# Designing a minibinder against GrdX

An aspartate sits on a helix of the GrdX protein from Acetomicrobium, its negative charge ringed by a lysine, a methionine, a tyrosine and a leucine. This mixed surface and the loops beside it form the site for a 91-residue helical minibinder. All structures and binding effects here come from computation, not from experiment.

Target sequence: MSFFYEIISNNPRIKSFPNCTYIEGPVLDVLIALRDKVHRGYRILSHPLTGNLPASRRLFLSVVVFKPSLQQEDHFVDLDSIKLVESALDIYRNSKPSFPLQSTKAMEDMQYLDEELIMPVLRQCGITSQEGVH

Starting binder: MDEDAEKVIDLLEEIMRKAEDLDPEEEREVREAFRILKKLAEKSPEEAPDLLALVEFFSEDPDEGESDHKDILFTIVIILRHRYREAEEEQ

Backbone model:
């Protein structure tokens, strides 16, 4: 079965998952890449502010997108997805970023948190990492 | 008990009191997180200042109105379980 799903993420813990577009950059770069995908006909499956982390304090973000059909015209933009990503961009740009947590351990916590928030969606899509086999 | 660990416990208790509509399973998960926090404070007291900074970081901005106290609480629960698992594996 071919994958119609893609993960867009700046999280090193998610980088090894199938169909991951890894972004070396801040959350803003992930959101910009997400917006580009939506304009190419992808739909957002996972809310970009999932987990209710304050936008100003989110260091890592993973989002799942999908293309409804490879047979569909790539020109149709999903209005709900564009509203979601534009809302997330507005919230992030208007937030006052604070990064008092510079320790390696705090960075690992934030990466783990992002992974835990996206894992239910990945499991529903049948996406698993062989590194995390239970 | 370390003063920073006591501050973490006090802050989490305040967040729990502000959280609304916890069902019985959610209450059990929070009680387990408090148990884990106490064990972490005993096992790795040197990590308490960093953990306090983390809890304060997530709790600092409730006035934006976008974060629910229950969601903050369970974010912290996720992090506490991760740190406890890491500490167990280092033994």
């Amino acid at each position: 079965m071919s994958f119609f799903y893609e993960i867009i993420s700046n999280n090193p813990r998610i980088k090894s998952f199938p169909n991951c577009t890894y972004i070396e950059g801040p959350v803003l770069d992930v959101l910009i890449a997400l917006r580009d995908k939506v304009h190419r006909g992808y739909r957002i499956l996972s809310h970009p502010l999932t987990g209710n982390l304050p936008a100003s304090r989110r260091l890592f973000l993973s989002v799942v997108v999908f293309k409804p059909s490879l047979q569909q015209e790539d020109h149709f933009v999903d209005l709900d997805s564009i509203k979601l990503v534009e809302s997330a961009l507005d919230i992030y740009r208007n937030s006052k970023p604070s990064f008092p947590l510079q320790s390696t351990k705090a960075m690992e916590d934030m990466q783990y948190l992002d992974e835990e928030l996206i894992m239910p969606v990945l499991r529903q899509c049948g996406i698993t990492s062989q590194e995390g086999v239970h | 008990m370390d003063e920073d660990a006591e501050k973490v416990i006090d802050l989490l208790e305040e967040i729990m009191r502000k959280a609304e509509d916890l069902d019985p399973e959610e209450e059990r998960e929070v009680r387990e997180a408090f148990r884990i926090l106490k064990k972490l404070a005993e096992k790795s007291p040197e990590e308490a200042p960093d953990l306090l900074a983390l809890v304060e970081f997530f709790s600092e901005d409730p006035d934006e109105g976008e974060s629910d106290h229950k969601d903050i609480l369970f974010t912290i629960v996720i992090i506490l379980r991760h740190r406890y698992r890491e500490a167990e594996e280092e033994q």

That aspartate is the target's Asp109, initially paired with the binder's Arg83. The binder's third and fourth helices cover the site, with its Phe57 lying against target Arg57, Ser98 and Pro100. Each variant carries substitutions in the binder and is compared with the parent sequence, the best design up to that point.

## L54R and F58A

The pairing of L54R with F58A is worth a look, because it doesn't move predicted binding. Binder Arg54 adds a salt bridge to target Asp109, while Ala58 gives up the phenylalanine's packing on target Leu53 and Met110. The pose shifts, and binder Glu47 loses its salt bridge to target Lys105. Gains and losses may cancel, and the parent stays.

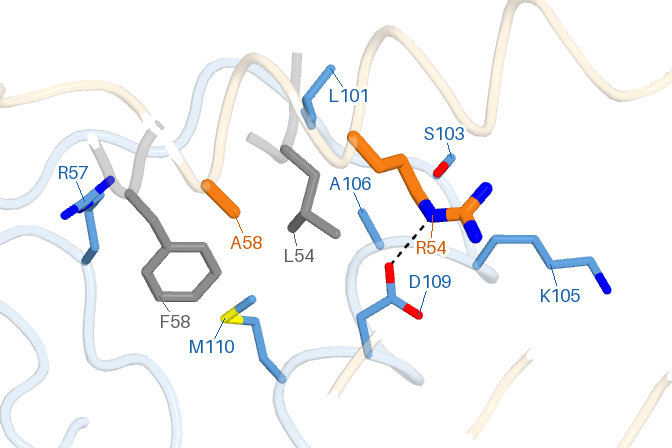
L54R and F58A near target Arg57, Lys105, Asp109 and Met110, with old side chains gray, new ones orange and target residues blue. Throughout, dashed lines are the polar contacts of just the one model drawn; the discussion ignores those that don't recur across predictions.

## F57K and R83K

In our computational screen, F57K with R83K is predicted to weaken binding greatly. No reliable pose emerges. Lysine at binder position 57 would bring positive charge toward target Arg57, and at 83 it may pair less well with target Asp109 than arginine does. Either could be responsible.

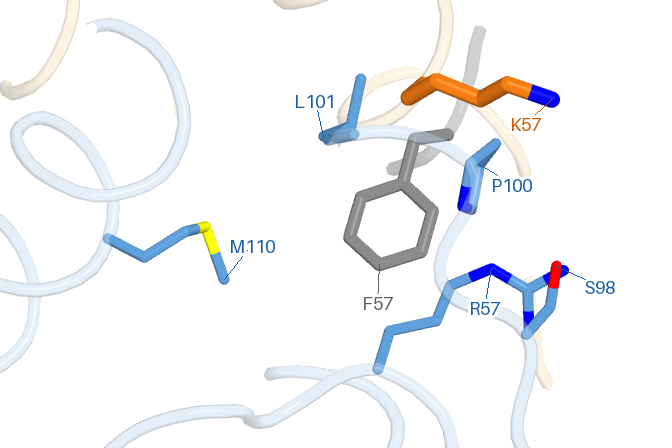
F57K, laid onto the earlier design's pose, near target Arg57, Ser98 and Pro100.

## A53N and E66P

The predicted outcome of A53N and E66P for target engagement is essentially no change. Binder Ala53 only grazes target Leu101, and neither new residue makes a lasting contact. Both positions seem peripheral, and the substitutions are set aside.

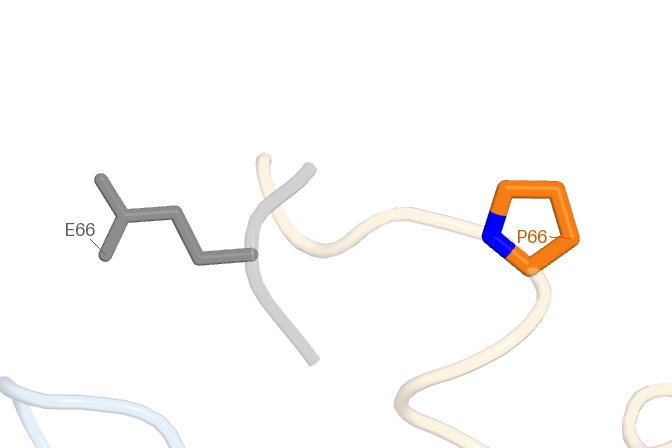
E66P, with the old binder laid onto the new pose and no target residue close enough to draw.

## D50N and I79E

The D50N and I79E variant's modelled grip is far looser than before. In the parent, binder Asp50 hydrogen-bonds to target Ser103, and binder Ile79 rests against target Asp109. Glutamate at 79 would put two acids together, a plausible problem, but the placement is uncertain and D50N may contribute.

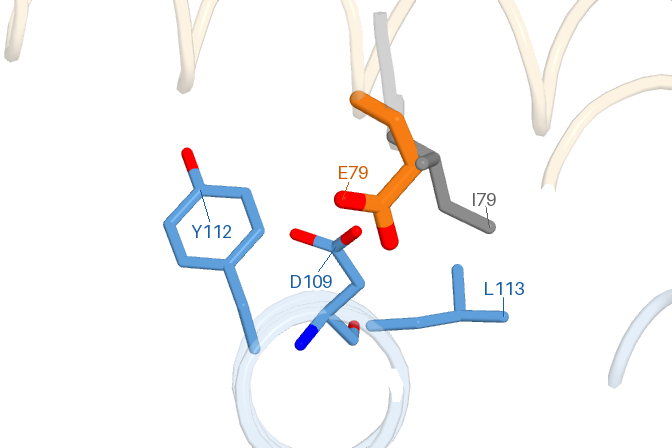
I79E beside target Asp109, Tyr112 and Leu113.

## F57E and I78L

With F57E and I78L, predicted affinity is retained. Binder Glu57 keeps the backbone hydrogen bond to target Arg57 and the packing on target Pro100, so a ring is not essential here. Binder Leu78 holds target Leu113 but loses Tyr112, while binder Ile79 picks up Leu113. The parent is unchanged.

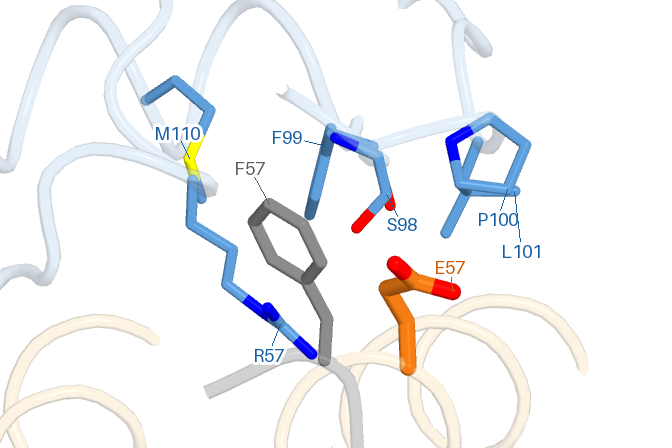
F57E near target Arg57, Pro100 and Met110.

## A53W and R83S

A53W with R83S merits a look, because it severely impairs predicted binding. Serine is too short and lacks the charge to replace binder Arg83's salt bridge with target Asp109, and tryptophan might crowd target Leu101. Without a dependable pose, both explanations remain inferences.

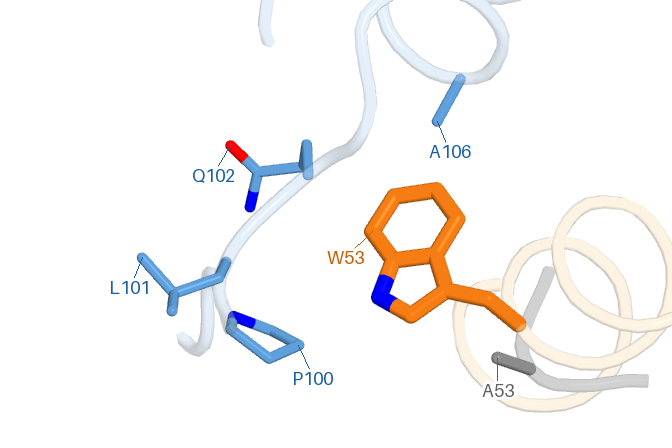
A53W near target Pro100, Leu101 and Ala106.

## E47F, F57Y, D61E and I79M

Together, E47F, F57Y, D61E and I79M are predicted to weaken binding sharply. Binder Phe47 cannot keep the salt bridge to target Lys105, and Tyr57 adds a hydroxyl to a packed ring. The complex is too uncertain to show which substitution matters.

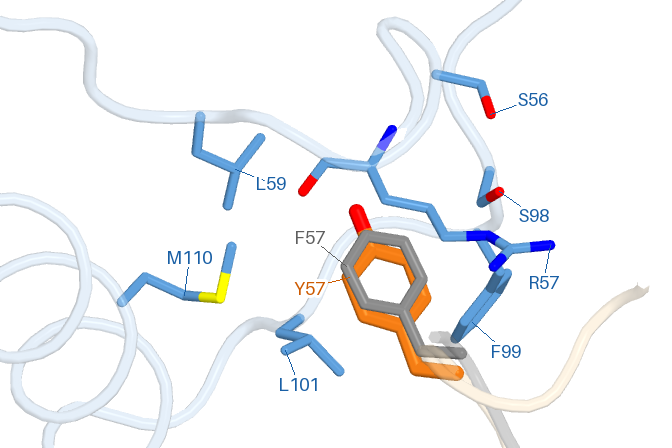
F57Y near target Arg57, Leu59, Phe99 and Met110.

## L54Y and I78G

For L54Y and I78G, the computed outcome is a loss of engagement. No convincing pose is found. Glycine removes the side chain that covers target Tyr112 and Leu113 and may destabilize the binder's fourth helix, while tyrosine could be too bulky beside target Asp109.

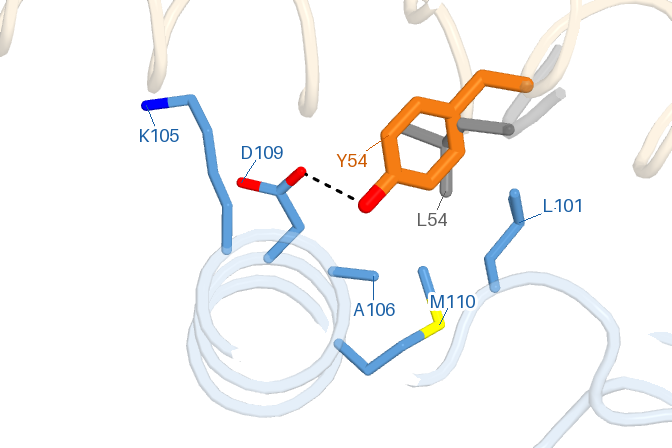
L54Y near target Leu101, Ala106 and Asp109.

## D61E and I79M

The D61E and I79M variant's predicted grip is no tighter or looser than before, so the parent stands. Binder Glu61 makes a backbone hydrogen bond to target Arg57, and Met79 still packs on target Asp109, but binder Asp50 lets go of target Ser103. Since this pair is tolerated, the earlier four-substitution loss probably involves E47F, F57Y or both.

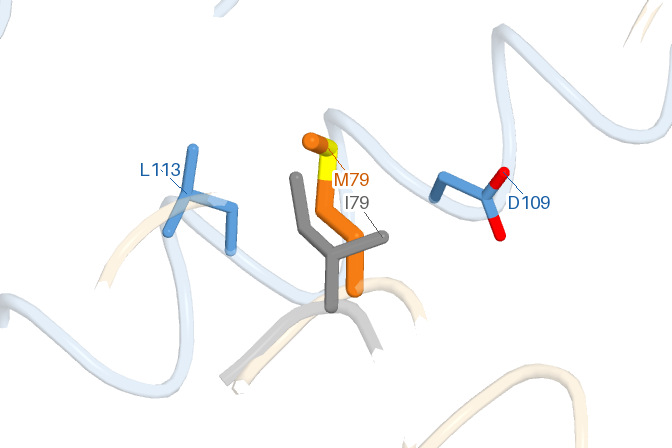
I79M beside target Asp109 and Leu113.

## D61E

With D61E alone, predicted affinity improves, and this variant becomes the parent. Both acids merely brush target Arg57, so the contacts do not explain the gain. The comparison does suggest that I79M offsets the benefit when the two are combined.

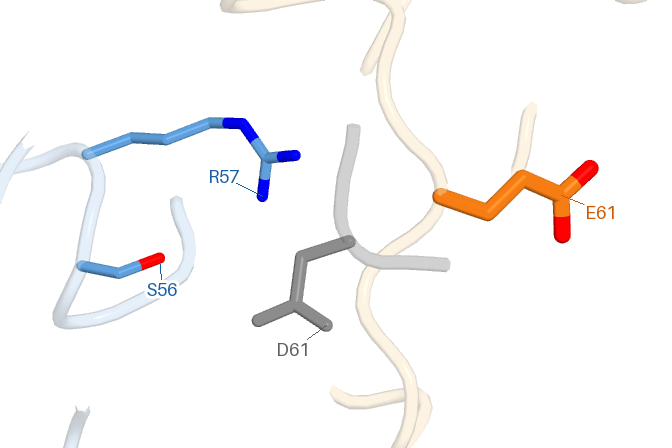
D61E near target Ser56 and Arg57.

## F57W and D71G

F57W with D71G deserves attention, because it improves predicted binding. In the current parent, binder Phe57 packs on target Arg57 and Phe99. Tryptophan extends this to target Leu59, Ser98, Pro100, Leu101 and Met110, and hydrogen-bonds to the Ser98 backbone. Binder Gly71 gives up a hydrogen bond to target Asn52, which binder Asp68 now touches. The larger ring is the likelier source of the gain, though it is not tested alone. Both substitutions are carried forward.

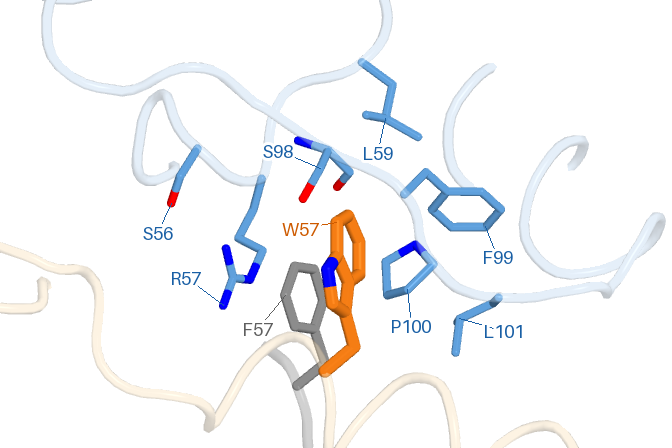
F57W among target Arg57, Leu59, Ser98, Phe99, Pro100 and Leu101.

## R83Y

In the screen, R83Y is predicted to weaken binding drastically. Tyrosine cannot supply the charge that binder Arg83 offers target Asp109, and no trustworthy pose remains. Arg83 is thus sensitive on its own. The earlier loss with lysine hints that arginine's reach and forked hydrogen bonding matter too, although that variant also carries F57K.

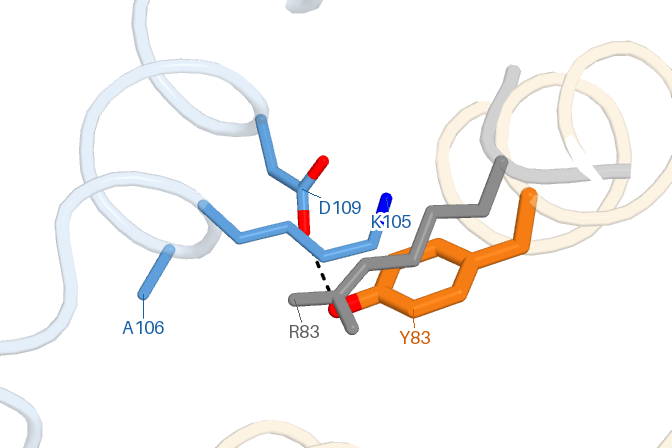
R83Y near target Lys105, Ala106 and Asp109.

## I78L

The modelled outcome of I78L is no real change in engagement. As before, binder Leu78 keeps target Leu113 and loses Tyr112, and here binder Glu60 also loses a salt bridge to target Arg57. Either branched hydrophobe seems to serve, and isoleucine stays.

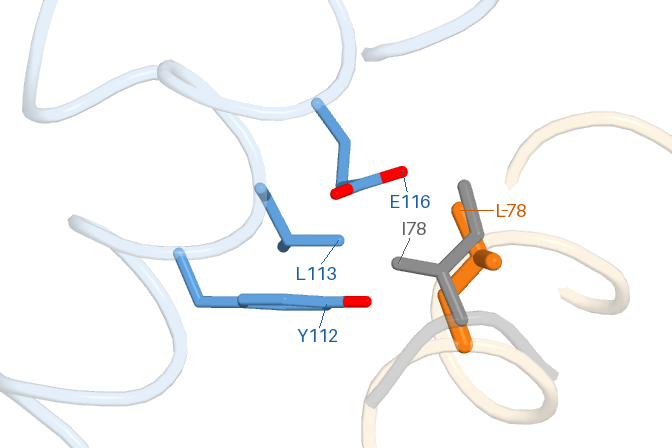
I78L beside target Tyr112, Leu113 and Glu116.

## L54K and I79M

With L54K and I79M, the predicted grip is much looser. Binder Leu54 packs on target Leu101 in this parent, and lysine would introduce charge there. Yet arginine at 54 and methionine at 79 are each tolerated in earlier combinations, and with no settled pose the cause is unresolved.

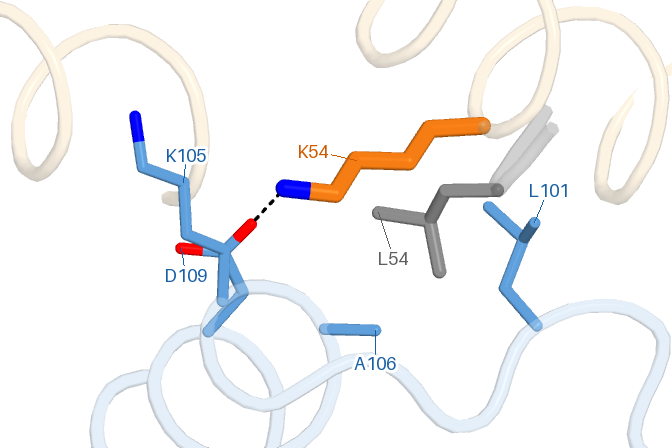
L54K near target Leu101, Lys105 and Asp109.

## D50N

For D50N alone, predicted affinity is diminished. Binder Asn50 loses the hydrogen bond to target Ser103 and only skims Lys105, and the salt bridge from binder Glu60 to target Arg57 disappears. A charged carboxylate is probably the better acceptor for the serine hydroxyl.

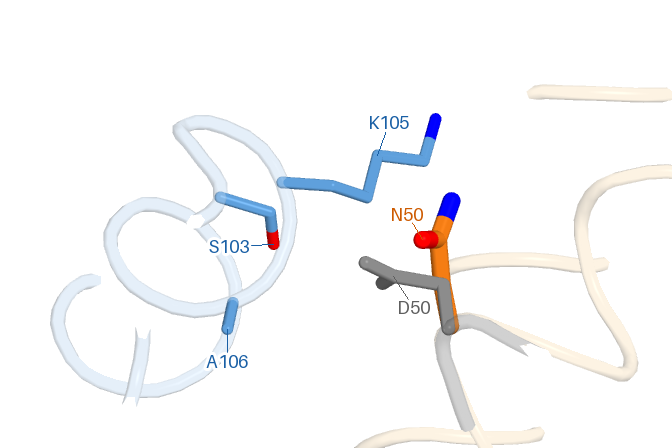
D50N near target Ser103, Lys105 and Ala106.

## D68Q and T75S

D68Q with T75S is worth examining, because it strengthens modelled binding. The longer binder Gln68 keeps target Asn52, reaches Pro54 and hydrogen-bonds to the target's Leu53 backbone. Binder Ser75 releases target Leu53 but retains Leu113, which binder Phe58 now also contacts. A closer fit to the target loop may explain the gain, and both substitutions join the parent.

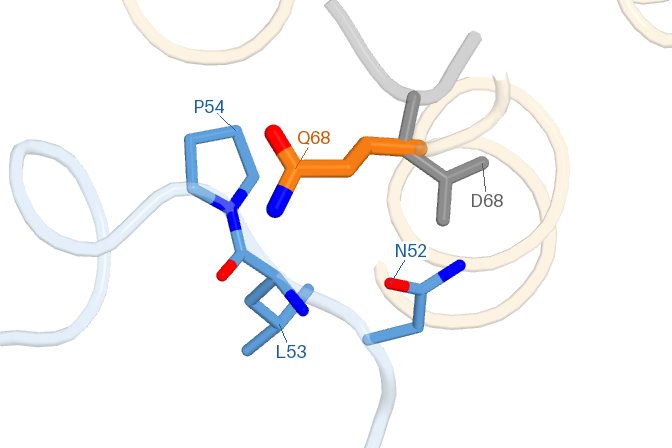
D68Q beside target Asn52, Leu53 and Pro54.

## A33G, K43V, F58M and H82F

The combination of A33G, K43V, F58M and H82F is predicted to strengthen binding. Binder positions 33 and 43 make no sustained target contact, and Met58 touches the target more lightly than phenylalanine does. Where binder His82 meets only target Tyr112, Phe82 also covers Glu108 and Asp109. That broader packing is a plausible cause, but no substitution is isolated. All four are kept.

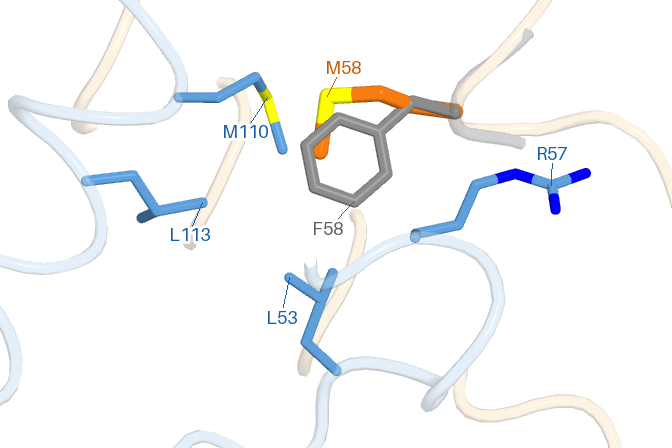
F58M near target Leu53, Arg57, Met110 and Leu113.

## Q68K and S75E

The expected outcome of Q68K and S75E is a loss of engagement. Binder Glu75 gains hydrogen bonds to target Asn52, but Lys68 trades target Pro54 for Asn52, and binder Ile72 loses Pro54 too. The new bonds may not repay the lost packing and the cost of holding a charge against target Leu113. The parent is retained.

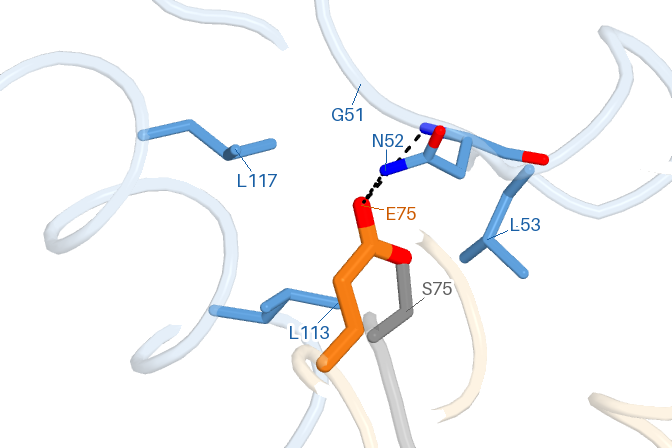
S75E near target Asn52, Leu53 and Leu113.

## What GrdX wants from a binder

The best design carries A33G, K43V, F57W, F58M, D61E, D68Q, D71G, T75S and H82F. Its predicted binding is far better than the starting design's, with a confidently modelled interface.

Final binder: MDEDAEKVIDLLEEIMRKAEDLDPEEEREVREGFRILKKLAEVSPEEAPDLLALVEWMSEEPDEGESQHKGILFSIVIILRFRYREAEEEQ

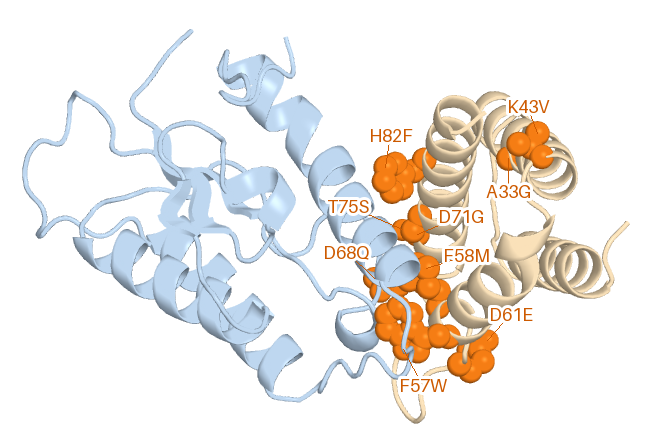
The final complex, with the target pale blue, the binder pale orange and side chains that differ from the start as orange spheres.

The predictions favor arginine at binder position 83 facing target Asp109, and aspartate at 50 for target Ser103. Both are supported by single substitutions, as is glutamate at 61, whose benefit remains unexplained. Binder Glu47 keeps its salt bridge to target Lys105, although its own importance is not isolated.

Around these polar anchors, the models favor broad packing. Binder Trp57 lies among target Arg57, Leu59, Phe99, Pro100 and Met110, and bonds to the Ser98 backbone. Hydrophobic binder residues at 54, 78, 79 and 82 cover the target helix from Ala106 to Glu116. Binder Gln68 and Ile72 meet target Pro54, with a small serine at binder position 75 against target Leu113.

The predictions argue most clearly against replacing binder Arg83 or neutralizing Asp50. With less certainty, because these occur only in combinations, they also discourage lysine at binder positions 54, 57 or 68, glutamate at 75 or 79, and glycine at 78.